# Reshaping a helical minibinder against a bacterial CGGC domain

The target is a bacterial CGGC domain-containing protein, of which this sequence may represent a single domain.

Target sequence: MVKVGIIRCQQTEDTCPGTSCFVARDHGAAHFQPLGETSVVGFVSCGGCSGRRAVQRAQLLARKGAEVIMLSTCMVRGSYGGTMTCPYIGPMREAIERVTGLPIVNGTH

The starting design is a 72-residue minibinder that meets it with two helices.

Starting binder sequence: MSEAERKARLLRKLRRMKRQQAEFRQFVMTTVIPLEEKGELSPEMERKVDEEERRHQELVREMYRIERELEQ

Here is the predicted structure of the unmutated complex.
């Protein structure tokens, strides 16, 4: 069973409580499919635009036992059908990988 | 104003905002995060970064709003 930590976009919290991420996890679908059985150790927002706090939160998820960090689809593909992705996604992903040493999955659903 | 003129104005605004965002992104990634990793981010710099992050959260929110408006 793979322990995953999920980071989602803070900008969309008022309209999306993460339902699609957990549906995908429950069915072993989309980006969860290659991981097999998973246990979600935490589901947190990025903490705001720049991604600085997301790096800190990824370290916390790692300390709580996450073996993989998943960046939610709302961050990777953007909100509202994917016309604008998180503008910090590339450097954020690189920093998270550097400070945690964990593999990064680019999406959830 | 015509639909084409409205969209052109929104696109120019969005391009300016994207440039603003890219400058802050570079600062955060090349300066702030490395200092935090070394434990060398001063309290003064941290306060300035926090304030600027709040402004950039608003900037990104407005960018999303403009993107949605352009889709109409």
């Amino acid at each position: 069973m793979v322990k995953v930590g999920i980071i989602r976009c803070q900008q969309t919290e008022d309209t999306c409580p993460g339902t699609s991420c957990f549906v995908a996890r429950d069915h072993g679908a989309a980006h969860f499919q290659p991981l097999g059985e998973t246990s979600v150790v935490g589901f947190v927002s990025c903490g705001g635009c720049s991604g600085r706090r997301a790096v800190q939160r990824a370290q916390l998820l790692a300390r709580k036992g996450a073996e993989v960090i998943m960046l939610s689809t709302c961050m990777v593909r953007g909100s509202y059908g994917g016309t604008m992705t998180c503008p910090y996604i590339g450097p954020m992903r690189e920093a998270i990988e550097r400070v945690t040493g964990l593999p990064i999955v680019n999406g959830t659903h | 104003m015509s639909e084409a003129e409205r969209k052109a104005r929104l696109l120019r605004k969005l391009r300016r905002m994207k440039r603003q965002q890219a400058e802050f992104r570079q600062f955060v990634m090349t300066t702030v995060i490395p200092l935090e990793e070394k434990g060398e981010l001063s309290p003064e710099m941290e306060r300035k970064v926090d304030e600027e992050e709040r402004r950039h959260q608003e900037l990104v929110r407005e960018m999303y709003r403009i993107e949605r408006e352009l889709e109409q």

The site combines loops and helices. One target loop presents Gln11, another Cys49 and Ser50, and a third Met84 and Pro87. The helices contribute Tyr88 and Pro91, along with positive charge from Arg52, Arg53 and Arg98.

Every structure and every effect on binding described here comes from computation, and none has been measured. Each round makes substitutions in the parent, the best design up to that point, and is judged against it.

## Round 1: Glu53→Ile, Gln57→Glu and Tyr64→Trp

All three positions lie on binder helix 2. Glu53 hydrogen-bonds to target Ser50 and forms a salt bridge with Arg52, Gln57 touches Cys49 and makes a backbone hydrogen bond with Gln11, and Tyr64 rests on Met84.

Carrying these substitutions, the design is probably a weaker binder than the parent. It has no reliable pose from which to read contacts. Isoleucine cannot replace the charge pairing of Glu53, a plausible cost, but the three effects cannot be separated. The starting design remains the parent.

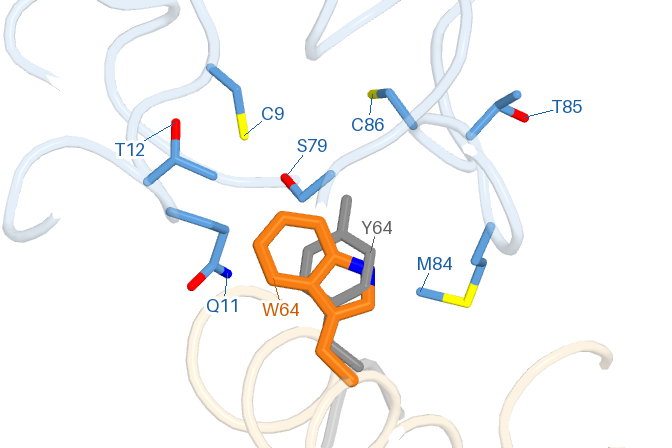
Tyr64→Trp, overlaid on the parent's pose near target Gln11, Met84 and Thr85, with the old side chain gray, the new one orange and target residues blue. In every panel, a dashed line is a polar contact in that particular model; the text follows the consensus of the predictions, so the two can differ.

## Round 2: Met29→Tyr

Met29, on binder helix 1, lies against target Pro91.

The change is predicted to help binding greatly. Tyr29 keeps Pro91, extends to Met92, Ala95 and Ser50, and hydrogen-bonds to the Ser50 backbone. Tyrosine likely suits this spot because its ring covers a nonpolar stretch of helix while its hydroxyl can reach the neighboring loop. This design becomes the parent.

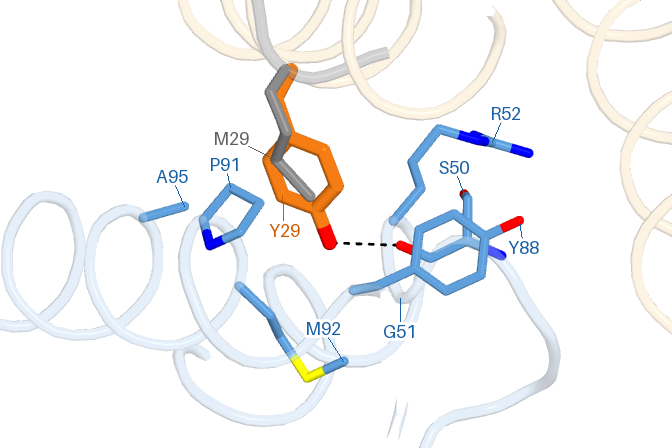
Met29→Tyr beside target Ser50, Pro91, Met92 and Ala95.

## Round 3: Phe24→Leu, Tyr29→Leu and Tyr64→Phe

In the parent, binder Phe24 touches target Ser50, Tyr29 links the Ser50 backbone to the Pro91 helix, and Tyr64 contacts Met84.

After these substitutions, the binder is expected to show a large loss in affinity, and its placement becomes uncertain. Leucine has neither the ring nor the hydroxyl of Tyr29, which makes that position a natural suspect, though the other two may contribute. The parent stands.

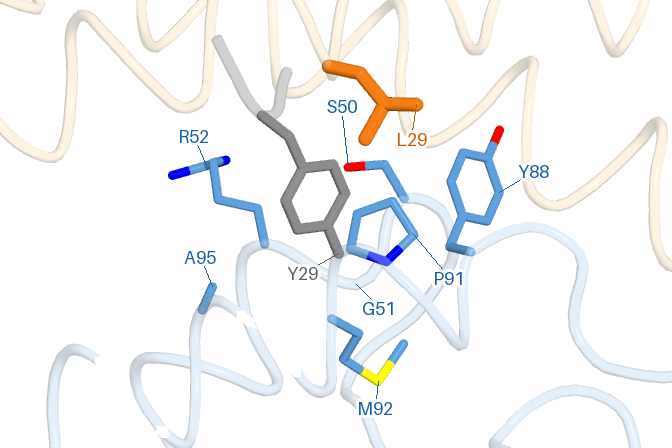
Tyr29→Leu, with target Ser50, Tyr88, Pro91 and Met92.

## Round 4: Tyr29→Trp, Glu53→Ile and Arg68→Ser

Binder Tyr29 and Glu53 both hydrogen-bond to target Ser50, and Glu53 also pairs with Arg52. Arg68, far along helix 2, only grazes Gly82.

With this trio, the design is probably a much weaker binder, and no convincing complex emerges. Tryptophan is aromatic but places its hydrogen-bond donor differently from tyrosine, and isoleucine again removes an acid. Either could matter, and none of the three is kept.

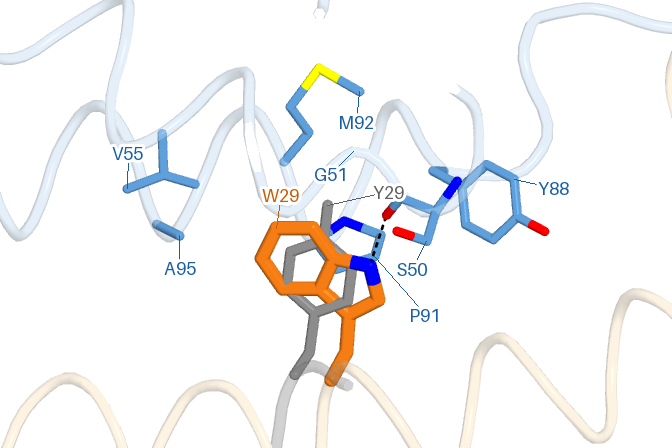
Tyr29→Trp, with target Ser50, Val55, Pro91 and Ala95.

## Round 5: Glu53→Asp

Binder Glu53 lies along target Arg52, pairing with its charge, and hydrogen-bonds to Ser50.

Shortening it is predicted to be neutral for binding. Asp53 preserves both polar interactions while giving up the packing against Arg52, and binder Tyr64 picks up a contact with Gln11. The carboxylate seems to matter more than the length of its stalk. The parent keeps Glu53.

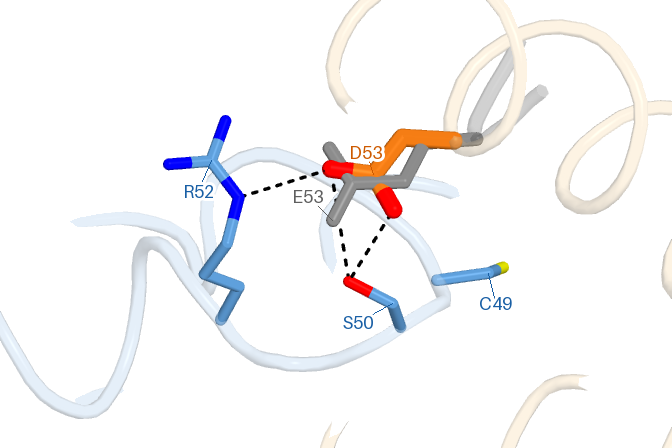
Glu53→Asp beside target Cys49, Ser50 and Arg52.

## Round 6: Arg25→Phe, Ile33→Ala and Glu53→Asp

On binder helix 1, Arg25 hydrogen-bonds to the backbone of target Pro87 and lies across Tyr88 and Pro91, while Ile33 leans on Arg52. Glu53 engages Ser50 and Arg52.

After these changes, the binder is expected to lose much of its affinity, and it has no dependable pose. Since Asp53 is tolerated alone, suspicion falls on helix 1: phenylalanine cannot donate the arginine's hydrogen bond, and alanine offers little packing surface. The variant is dropped.

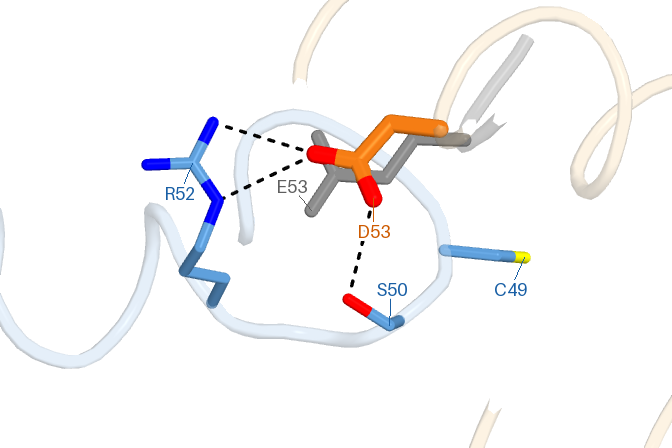
Glu53→Asp, with target Cys49, Ser50 and Arg52 drawn alongside.

## Round 7: Tyr64→Trp

Tyr64, on binder helix 2, rests on target Met84.

Carrying tryptophan here, the design is probably a stronger binder than the parent. Trp64 spans Gln11, Met84 and Thr85 and hydrogen-bonds to the Thr85 backbone, although the binder's Tyr29 no longer packs against Ser50, nor its Glu67 against Met84. The broader ring appears to bridge two target loops.

This same substitution was part of the round 1 loss, a reminder that a group's outcome need not describe each member. The Trp64 design becomes the parent.

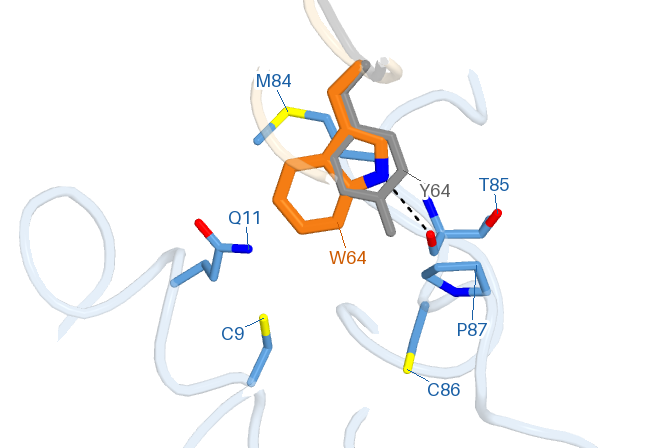
Tyr64→Trp among target Gln11, Met84, Thr85 and Pro87.

## Round 8: His56→Met

His56, on binder helix 2, makes only glancing contact with target Cys49 and Tyr88.

The change is computed to be neutral for binding. Met56 is just as peripheral, so its greater hydrophobicity presumably finds little to bury. Binder Gln21 loses its hydrogen bond to the Pro87 backbone without evident cost. The parent is unchanged.

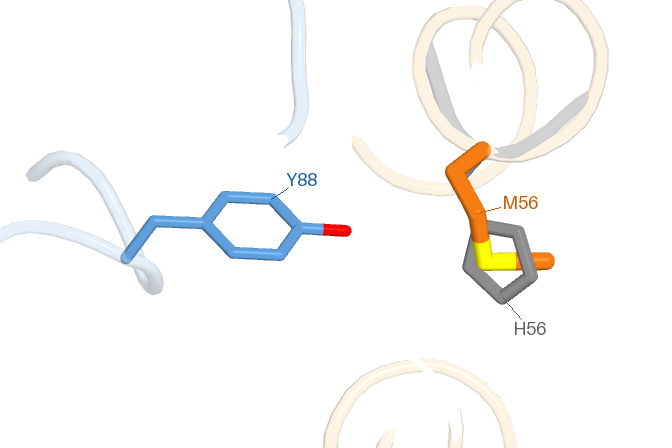
His56→Met near target Tyr88.

## Round 9: Phe27→Val

Phe27 sits on binder helix 1 and has no consistent contact with the target.

After this substitution, the binder is predicted to match the parent in affinity. Valine does not engage the target either, which likely explains why removing a whole ring matters so little. Phe27 stays.

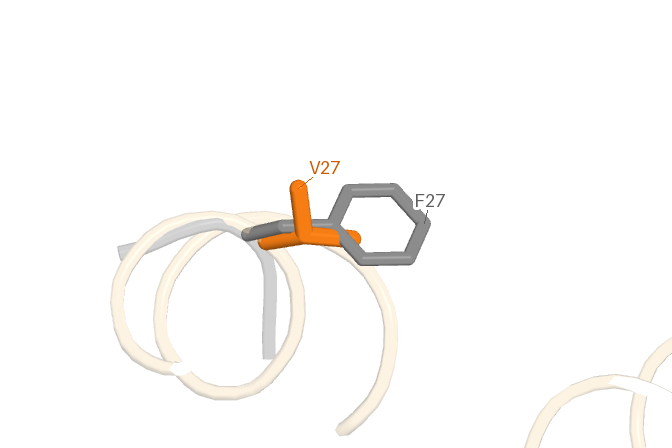
Phe27→Val, with no target residue near enough to be drawn.

## Round 10: Glu46→Tyr

Glu46, on binder helix 2, just brushes target Arg52.

With Tyr46, the design probably binds no differently from the parent. The ring is equally marginal to Arg52. An acid near an arginine seems to add little unless the two actually pair, and the substitution is not retained.

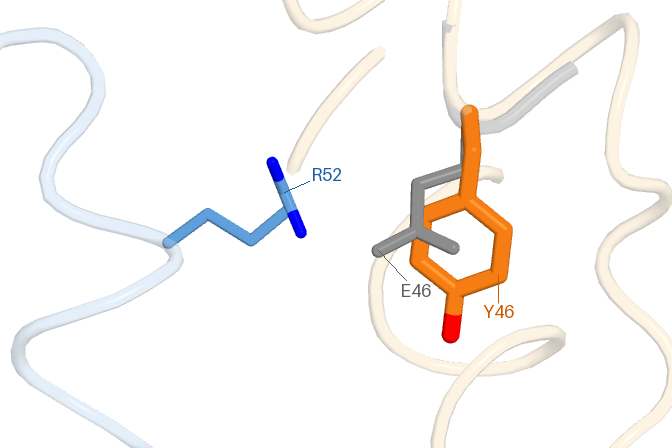
Glu46→Tyr near target Arg52.

## Round 11: Tyr29→Met

This restores the starting residue. Binder Tyr29 currently covers target Pro91, Met92 and Ala95 and hydrogen-bonds to the Ser50 backbone.

The reversal is predicted to hurt binding badly. Met29 reaches only Pro91, and binder Glu53 loses its contact with Cys49. Mirroring round 2, this suggests that hydrophobicity alone is insufficient here, though it does not separate the value of the ring from that of the hydroxyl. Tyr29 stays.

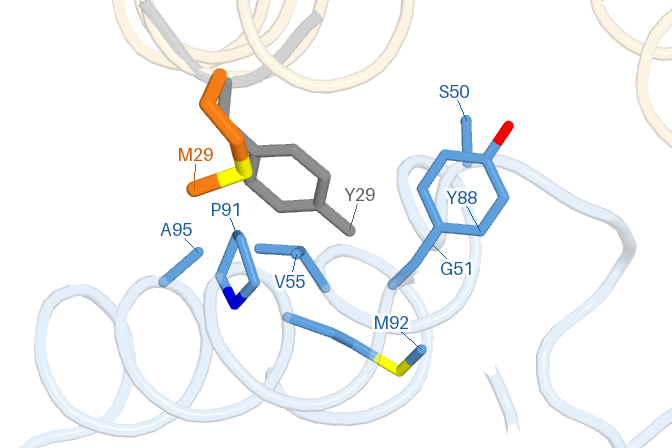
Tyr29→Met beside target Ser50, Pro91, Met92 and Ala95.

## Round 12: Gln21→Glu, Phe24→Val and Trp64→Arg

Binder Gln21 contacts target Pro87 and Tyr88 and hydrogen-bonds to the Pro87 backbone. Phe24 touches Ser50, and Trp64 spans Gln11, Met84 and Thr85.

After these substitutions, the binder is expected to show a steep drop in affinity. Glu21 retains only Tyr88, as fits a side chain that cannot donate to a backbone carbonyl, and Val24 makes no lasting contact. Arg64 keeps Met84 and hydrogen-bonds to Gln11, but loses Thr85, while binder Arg61 gives up its own bond to Gln11.

New contacts from binder Gln57 to Gln10 and from Val60 to Tyr88 apparently cannot compensate. With all three positions losing something, none can take sole blame, and the parent stands.

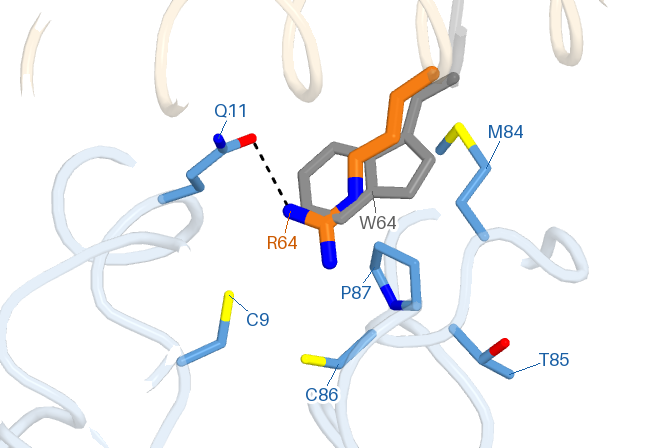
Trp64→Arg among target Gln11, Met84, Thr85 and Pro87.

## Round 13: Glu53→Tyr

Binder Glu53 lies against target Cys49 and Arg52, with a hydrogen bond to Ser50 and a salt bridge to Arg52.

Carrying Tyr53, the design is probably a far weaker binder. Yet the ring makes extensive contact, covering the loop from Gly47 to Ser50, touching Arg53 and hydrogen-bonding to the Gly47 backbone. Binder Tyr29 even regains its packing on Ser50.

What disappears is the salt bridge, along with the Ser50 hydrogen bond. Given that aspartate is tolerated, the likeliest reading is that this basic patch needs a negative charge more than extra surface. Glu53 stays.

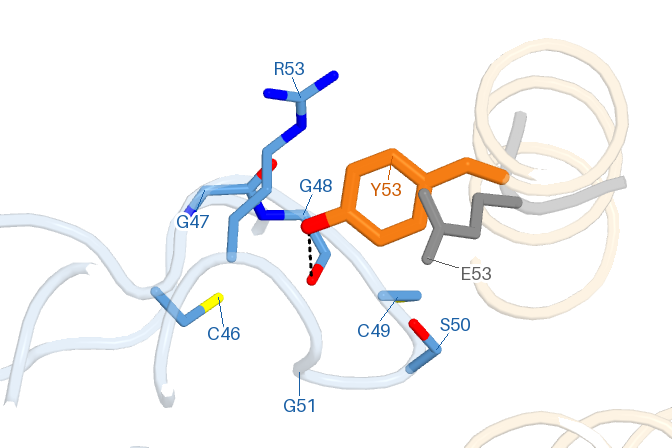
Glu53→Tyr along target Gly47, Gly48, Cys49, Ser50 and Arg53.

## Round 14: Phe24→Asn, His56→Met and Gln57→Thr

Binder Phe24 touches target Ser50, and His56 skims Cys49 and Tyr88. Gln57 packs against Gln11, makes a backbone hydrogen bond with it, and also bonds to the Cys49 backbone.

The combined change is predicted to help binding. Asn24 engages Tyr88 in place of Ser50, both packing and hydrogen-bonding. Met56 remains peripheral, and Thr57 keeps both hydrogen bonds but sheds the Gln11 packing. Binder Glu53 loses its bond to Ser50.

The new link to Tyr88 is an attractive explanation, but this round cannot assign credit. All three substitutions pass into the new parent.

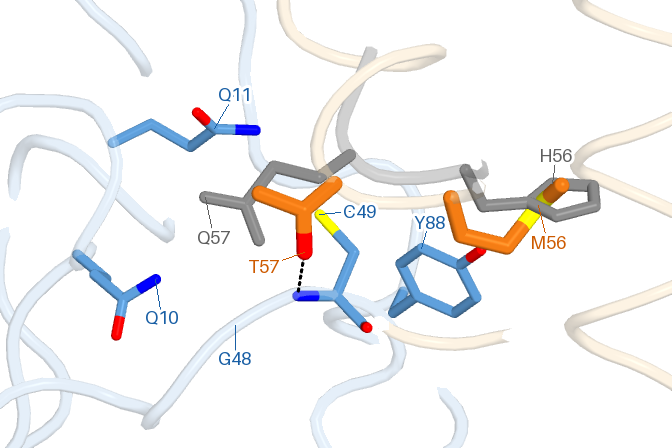
Gln57→Thr and His56→Met, with target Gln11, Cys49 and Tyr88.

## Round 15: Ile33→Val

Ile33, on binder helix 1, leans on target Arg52.

After this trimming, the binder is expected to have about the parent's affinity. Val33 only grazes Arg52, Ala95 and Arg98, while binder Tyr29 gains a hydrogen bond to the Gly51 backbone. Either the lost packing is minor or the new bond offsets it. The parent keeps Ile33.

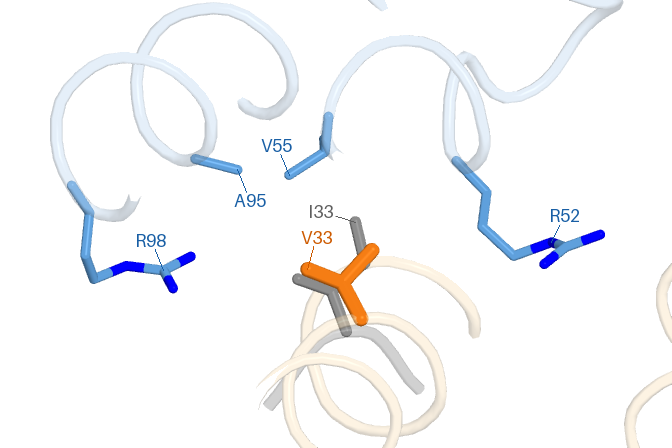
Ile33→Val near target Arg52, Ala95 and Arg98.

## Round 16: Asn24→Phe

Binder Asn24 packs against target Tyr88 and hydrogen-bonds to it.

With phenylalanine restored, the design is probably a weaker binder. Phe24 returns to Ser50, and the binder's Tyr29 packing and Glu53 hydrogen bond to that serine reappear. However, Gln21 loses its bond to the Pro87 backbone, and Glu53 loses both Cys49 and a salt bridge to Arg53.

This isolates a benefit of Asn24 in this background, perhaps because holding Tyr88 seats the neighboring contacts better. Asn24 stays.

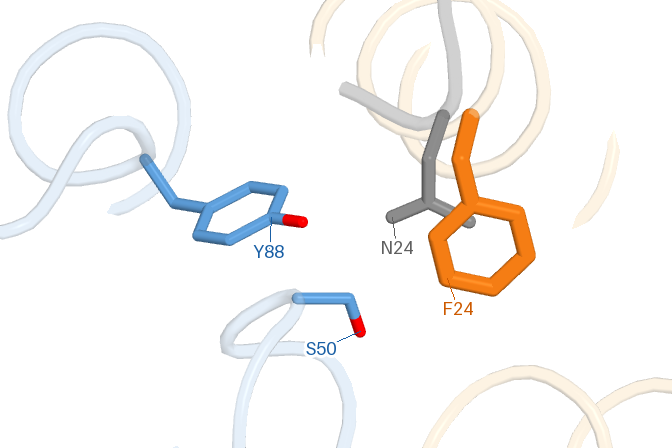
Asn24→Phe, with target Ser50 and Tyr88.

## What the target wants from a binder

The best design is that of round 14, carrying Phe24→Asn, Met29→Tyr, His56→Met, Gln57→Thr and Tyr64→Trp. It has a confidently modelled interface and is predicted to bind far better than the starting design.

Final binder sequence: MSEAERKARLLRKLRRMKRQQAENRQFVYTTVIPLEEKGELSPEMERKVDEEERRMTELVREMWRIERELEQ

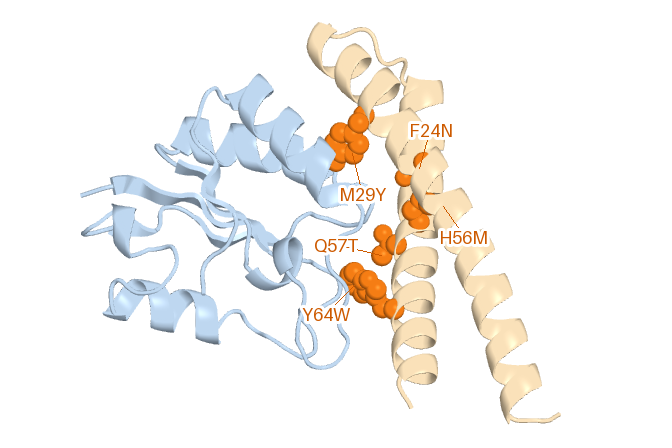
The final complex, with the target pale blue, the binder pale orange and side chains that differ from the start as orange spheres.

On binder helix 1, the predictions favor tyrosine at 29, covering target Pro91, Met92 and Ala95 while bonding to the Ser50 backbone, and asparagine at 24, facing Tyr88. Gln21 and Arg25 supply hydrogen bonds to the Pro87 backbone, though neither was changed alone.

On helix 2, they favor an acid at 53, glutamate or aspartate, opposite target Arg52, and tryptophan at 64 against Gln11 and Met84. Binder Glu36, Glu37 and Asp50 also pair with the target's arginines, but were never varied. Thr57 bonds to Gln11 and Cys49, with its individual contribution unresolved. Positions 27, 46 and 56 tolerate the substitutions tried, and 33 accepts valine.

The predictions argue against methionine at 29, phenylalanine at 24, and trading the charge at 53 for an aromatic ring, however much surface that ring covers.